# A two-helix minibinder against a Cytophagales nucleotidyltransferase domain

The target is a nucleotidyltransferase domain-containing protein from Cytophagales, and the sequence here may cover just one domain. Its site combines a helix bearing both hydrophobic and charged side chains with neighbouring strands and loops.

Target: METTYQPKALSPDQLQALSQEVKQALTELYGERLAQVVLYGSYARGDFRAESDIDYMVILNDTEVKSANEIRYMIDAVYDLSEKHTTLISVKPTSLKKYLQSDLFLYQDVRREGKVV

Starting binder, 64 residues: ETILQKFERFLRQLEKGFDDFIEELLYPEIPLSPEDILKQFKTFIDYAIRLFEKFIAPVKRDLQ

A model of the two together, with the target as the first chain:
Amino acid sequence: METTYQPKALSPDQLQALSQEVKQALTELYGERLAQVVLYGSYARGDFRAESDIDYMVILNDTEVKSANEIRYMIDAVYDLSEKHTTLISVKPTSLKKYLQSDLFLYQDVRREGKVV
Amino acid sequence: ETILQKFERFLRQLEKGFDDFIEELLYPEIPLSPEDILKQFKTFIDYAIRLFEKFIAPVKRDLQ
Repeated sequence: METTYQPKALSPDQLQALSQEVKQALTELYGERLAQVVLYGSYARGDFRAESDIDYMVILNDTEVKSANEIRYMIDAVYDLSEKHTTLISVKPTSLKKYLQSDLFLYQDVRREGKVV
Repeated sequence: ETILQKFERFLRQLEKGFDDFIEELLYPEIPLSPEDILKQFKTFIDYAIRLFEKFIAPVKRDLQ
């Protein structure tokens, strides 16, 4: 007998639906500031597990991005979508310059493995 | 979704926000003044409070 509470990975259809809702919510919040939304991490690679979060990099046209400001700005939308889809959405705001040019392994991995939403 | 599942999501989101905040303090693109650091810390606290408010609102409704 399965337990009544176990985290479950999103199916491809569920992931697609979530990604579109995330893109729409962020487009409404940011307008022209939003350059791209990029799915990365285990869901982009395909090696996700039941408990994995769903990682999105939120790329902004701003010259400088301060993460605390942007996660505070996004929190209502991100939390509501996480609750609606019963999952954990992780957002990583960054500038377009940093996304394109950073030598940190995270950004190298996102450029290599990420999938534009 | 149970109250415990909602609380776990709250905690994991708080942890992710904290990790991002700390990473930016340790690896800023532009050197941070002490004033910038204090402003970012205050903003992170505001984020944490808002996150808790989001978590607790539906829990309170479910208890009524």

All structures and binding effects here are computed, not measured, and reflect how a structure prediction model judges the interface. Each trial modifies the best design so far, called the parent, and is compared with it.

## Along the target helix

Trial 1 makes D36E in the binder's second helix, where Asp36 has no consistent target contact. Predicted binding is essentially unchanged, and the parent stays. Glu36 reaches target Lys66, but an exposed salt bridge may earn little in competition with water.

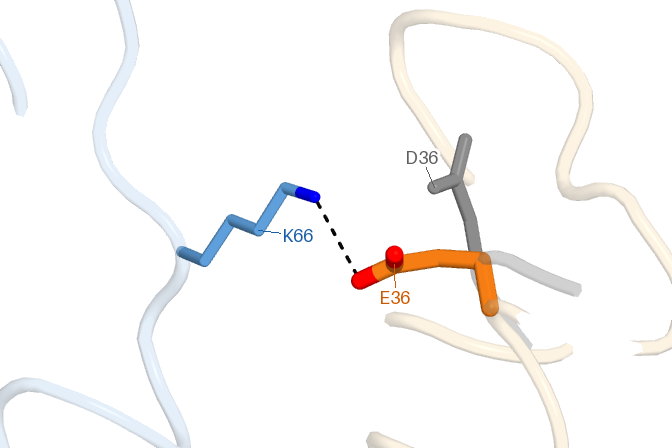
D36E beside target Lys66, with the old side chain gray, the new one orange and target residues blue. Dashes in these pictures mark polar contacts in a single prediction; the discussion ignores those that don't recur across predictions.

In trial 2, K54G replaces a lysine that lies against target Asp76 and Tyr79 and pairs with Asp80. The substitution is predicted to diminish binding sharply and is dropped. Gly54 only grazes Tyr79, and binder Arg50 comes away from target Ile75. Lost packing and charge pairing, along with glycine's poor helix propensity, could all contribute.

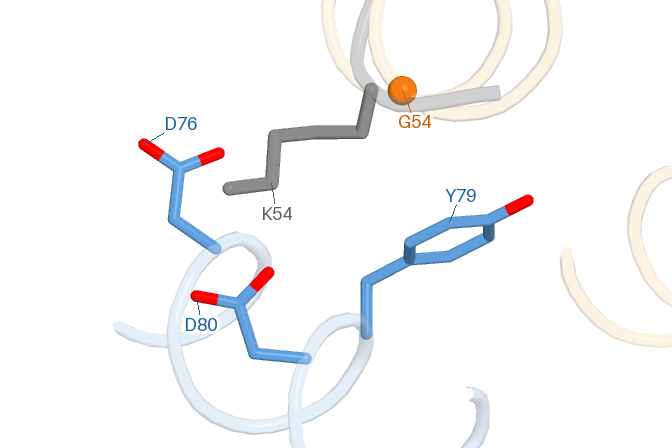
K54G with target Asp76, Tyr79 and Asp80.

Trial 3, T43F, changes a threonine resting on target Ala68. The model predicts diminished binding, so threonine stays. Phe43 touches both Ala68 and Asn69 of the target, but the ring may be too bulky where the two helices approach closely.

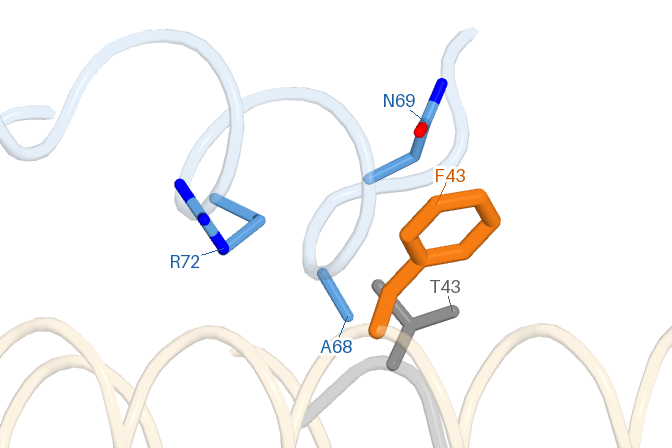
T43F with target Ala68, Asn69 and Arg72.

Trial 4 combines E1L and D46E. Binder Glu1 touches target Thr86 near the like-charged Glu83, while binder Asp46 just brushes target Arg72. Predicted binding holds level, and neither is kept. Leu1 moves to target Tyr5, and Glu46 still only brushes Arg72. Relieving repulsion at a presumably mobile terminus seems to matter little.

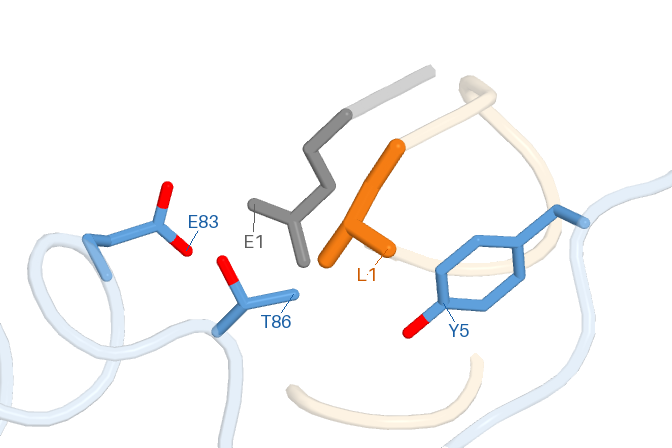
E1L with target Tyr5, Glu83 and Thr86.

Trial 5 makes D46E alone, at that same glancing contact with target Arg72. No appreciable change in binding is predicted, and the parent stands. Glu46 engages the arginine no better, which suggests that the previous trial was not concealing two opposing effects.

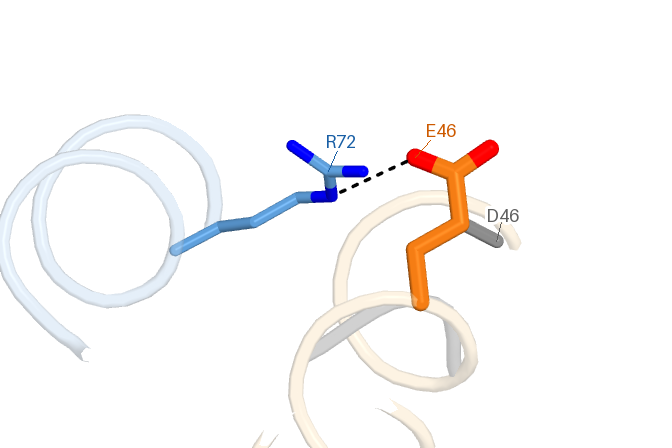
D46E beside target Arg72.

## The binder's first helix and N-terminus

Trial 6 pairs K6V with K16T. Binder Lys6 forms a salt bridge with target Glu83, and binder Lys16 forms one with target Asp53 while touching Ser90. Together the substitutions are predicted to diminish binding greatly, and both are discarded. The model cannot place this binder reliably, so there are no new contacts to read. Losing charge pairs and putting β-branched residues into a helix are plausible causes, though neither substitution can be singled out.

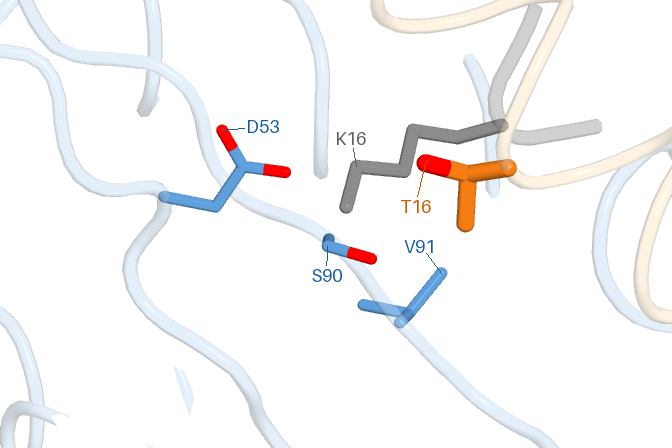
K16T with target Asp53, Ser90 and Val91.

In trial 7, R12K replaces an arginine that hydrogen-bonds to the backbone of target Glu51 and leans on Leu88. The predicted effect is neutral, so arginine remains. Lys12 keeps the Leu88 contact without the hydrogen bond, which therefore looks dispensable, although contacts gained elsewhere might compensate.

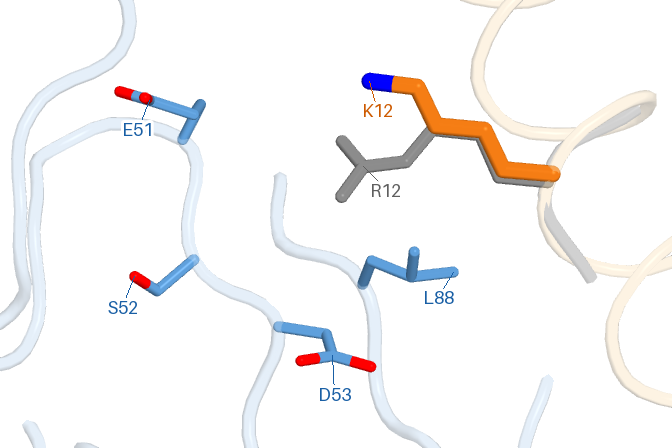
R12K with target Glu51, Ser52, Asp53 and Leu88.

Trial 8, E1H, returns to the glutamate lying on target Thr86 near Glu83. Computed binding matches the parent's, and the substitution is left behind. His1 keeps the Thr86 contact and adds a hydrogen bond to it, but the terminus is probably too loose to profit.

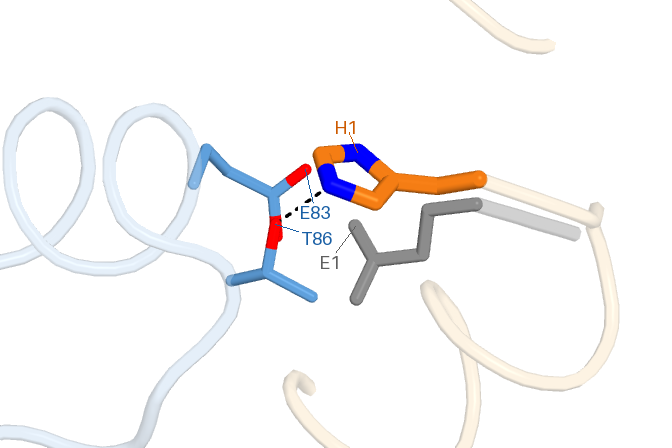
E1H with target Glu83 and Thr86.

## Around target Arg72 and Ile75

Trial 9 makes G17Y and R50Q. Binder Gly17 has no regular partner, whereas binder Arg50 lies across target Ile75 and the like-charged Arg72 and pairs with Asp76. The combination is predicted to diminish binding and is not retained. Tyr17 reaches target Ile71 and Val91. Gln50 keeps Ile75, leaves Arg72 and trades the salt bridge for a hydrogen bond. That bridge may outweigh the nearby repulsion, or tyrosine may crowd the interface; the trial cannot separate the two.

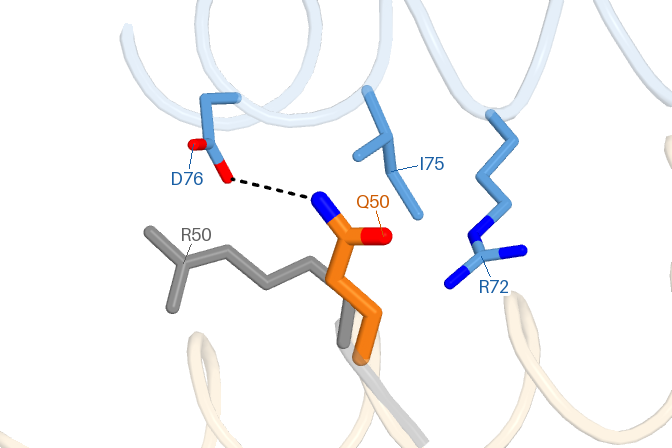
R50Q with target Arg72, Ile75 and Asp76.

With D46W, trial 10 puts a large ring in place of the aspartate skimming target Arg72. Predicted binding is much diminished, and the parent is unchanged. Trp46 covers target Arg72 and Ile75, but binder Tyr47 loses Arg72, and binder Asp20 loses its salt bridge to target Lys92. Since glutamate is tolerated here, the ring probably disturbs how the binder sits, though losing the negative charge could also count.

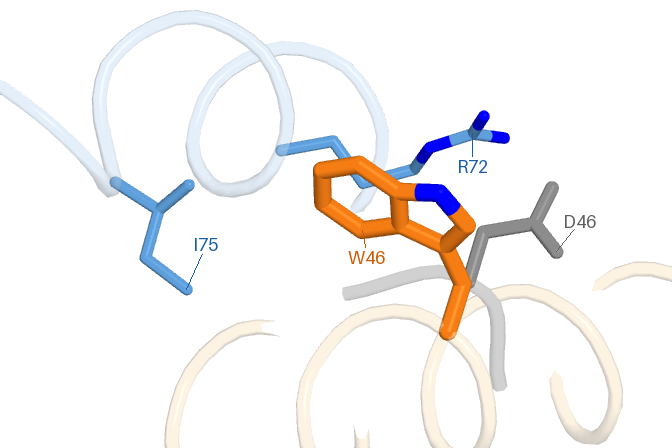
D46W with target Arg72 and Ile75.

## The turn between the binder's helices

Trial 11, E29D, shortens a loop glutamate that rests against target Lys98. This is predicted to boost binding, and the variant becomes the parent. Asp29 forms a salt bridge with Lys98, hydrogen-bonds to target Ser95 and the Val65 backbone, and touches Glu64. The shorter side chain apparently holds the same charge where it can meet these partners together.

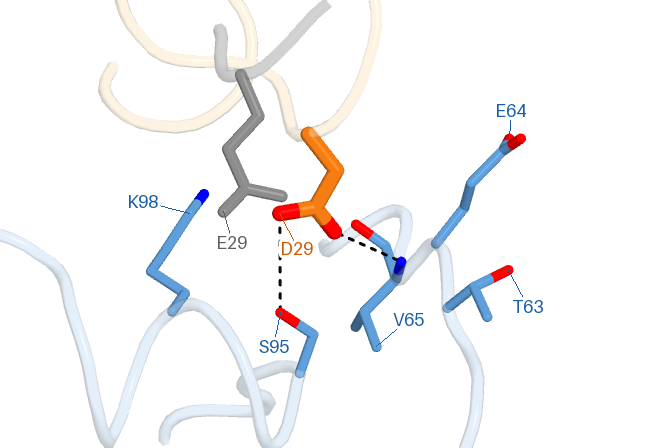
E29D with target Thr63, Glu64, Val65, Ser95 and Lys98.

Trial 12 makes E24N near the end of the first helix, where Glu24 now pairs with target Lys98. The model predicts a boost in binding, so E24N is carried forward with E29D. Asn24 hydrogen-bonds to the backbone of target Val65 and Ser67 and nestles against Lys66 and Ser67, while binder Phe21 gains target Ala68. An amide can both donate and accept hydrogen bonds, which likely suits this exposed backbone better than a carboxylate does.

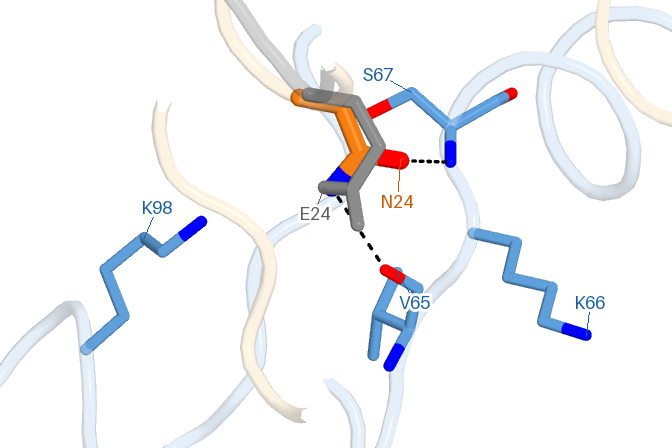
E24N with target Val65, Lys66, Ser67 and Lys98.

In trial 13, D29R reverses the charge of the aspartate held among target Glu64, Val65, Ser95 and Lys98. Binding is predicted to diminish steeply, and Asp29 stays. Arg29 loses the hydrogen bonds and salt bridge and puts a positive charge beside Lys98. Taken with the glutamate comparison, this suggests that both length and charge matter here.

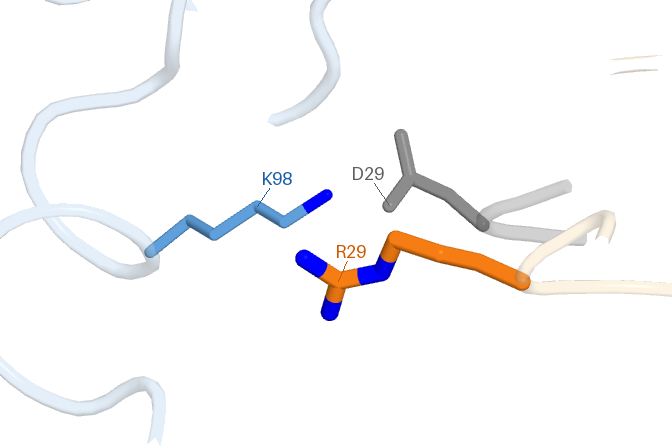
D29R near target Lys98, with the old binder superimposed on the new pose.

## The target helix from Ile71 to Glu83

Trial 14 combines F10A and P58S, at binder positions that have no stable target contact. The pair is predicted to boost binding, and both enter the parent. Ala10 still makes no steady contact, Ser58 hydrogen-bonds to target Glu83, and binder Phe55 settles on target Tyr79. Removing proline may regularize the second helix, and alanine may alter packing within the binder, but their contributions cannot be separated.

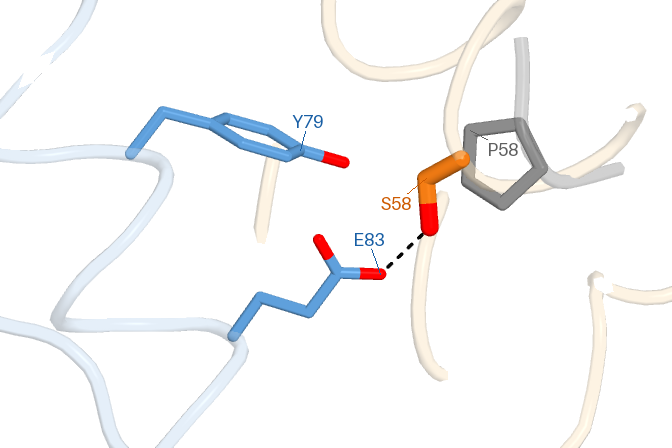
P58S with target Tyr79 and Glu83.

Trial 15, Y47F, removes the hydroxyl from a ring lying on target Ile71, Arg72 and Ile75. Predicted binding barely moves, and tyrosine is retained. Phe47 makes the same contacts, so the ring appears to do the work.

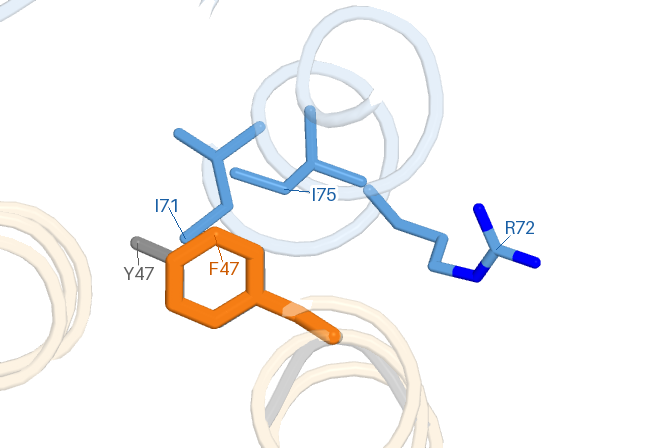
Y47F with target Ile71, Arg72 and Ile75.

Trial 16 joins D36E to K54L. In this parent Asp36 already pairs with target Lys66, and Lys54 still contacts target Asp76, Tyr79 and Asp80. Binding is predicted to stay about the same, and neither is adopted. Glu36 keeps its salt bridge, while Leu54 gives up Asp80 and packs against Ile75, Asp76 and Tyr79. The contrast with glycine suggests that packing and helix stability matter more than charge at position 54, although D36E could mask a cost.

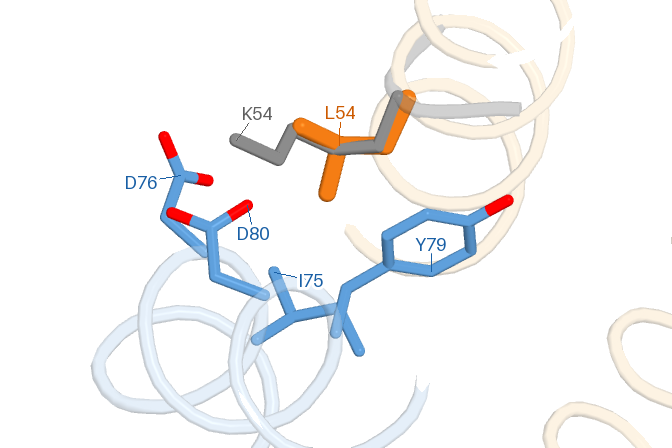
K54L with target Ile75, Asp76, Tyr79 and Asp80.

## The whole interface

The best design is the trial 14 variant, carrying F10A, E24N, E29D and P58S. It is predicted to bind far better than the start, and its interface is modelled with confidence.

Final binder: ETILQKFERALRQLEKGFDDFIENLLYPDIPLSPEDILKQFKTFIDYAIRLFEKFIASVKRDLQ

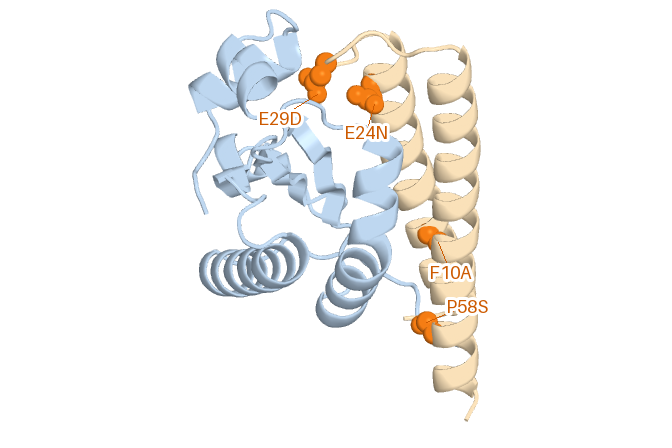
The final complex, with the target pale blue, the binder pale orange and side chains that differ from the start as orange spheres.

The predictions most clearly favor short polar side chains around the binder's turn: aspartate at 29 for target Ser95, Lys98 and the Val65 backbone, and asparagine at 24 for the backbone of Val65 and Ser67. Against the target helix, they favor a small residue at binder position 43, an aromatic ring at 47 and a side chain long enough to pack at 54.

With less certainty, because the evidence comes from paired substitutions, they favor keeping binder Lys6, Lys16 and Arg50 opposite target Glu83, Asp53 and Asp76, and combining Ala10 with Ser58. Binder positions 1, 12 and 36 tolerate the alternatives tried.

The predictions argue against arginine at binder position 29, glycine at 54 and large rings at 43 or 46, where touching more of the target goes with weaker computed binding.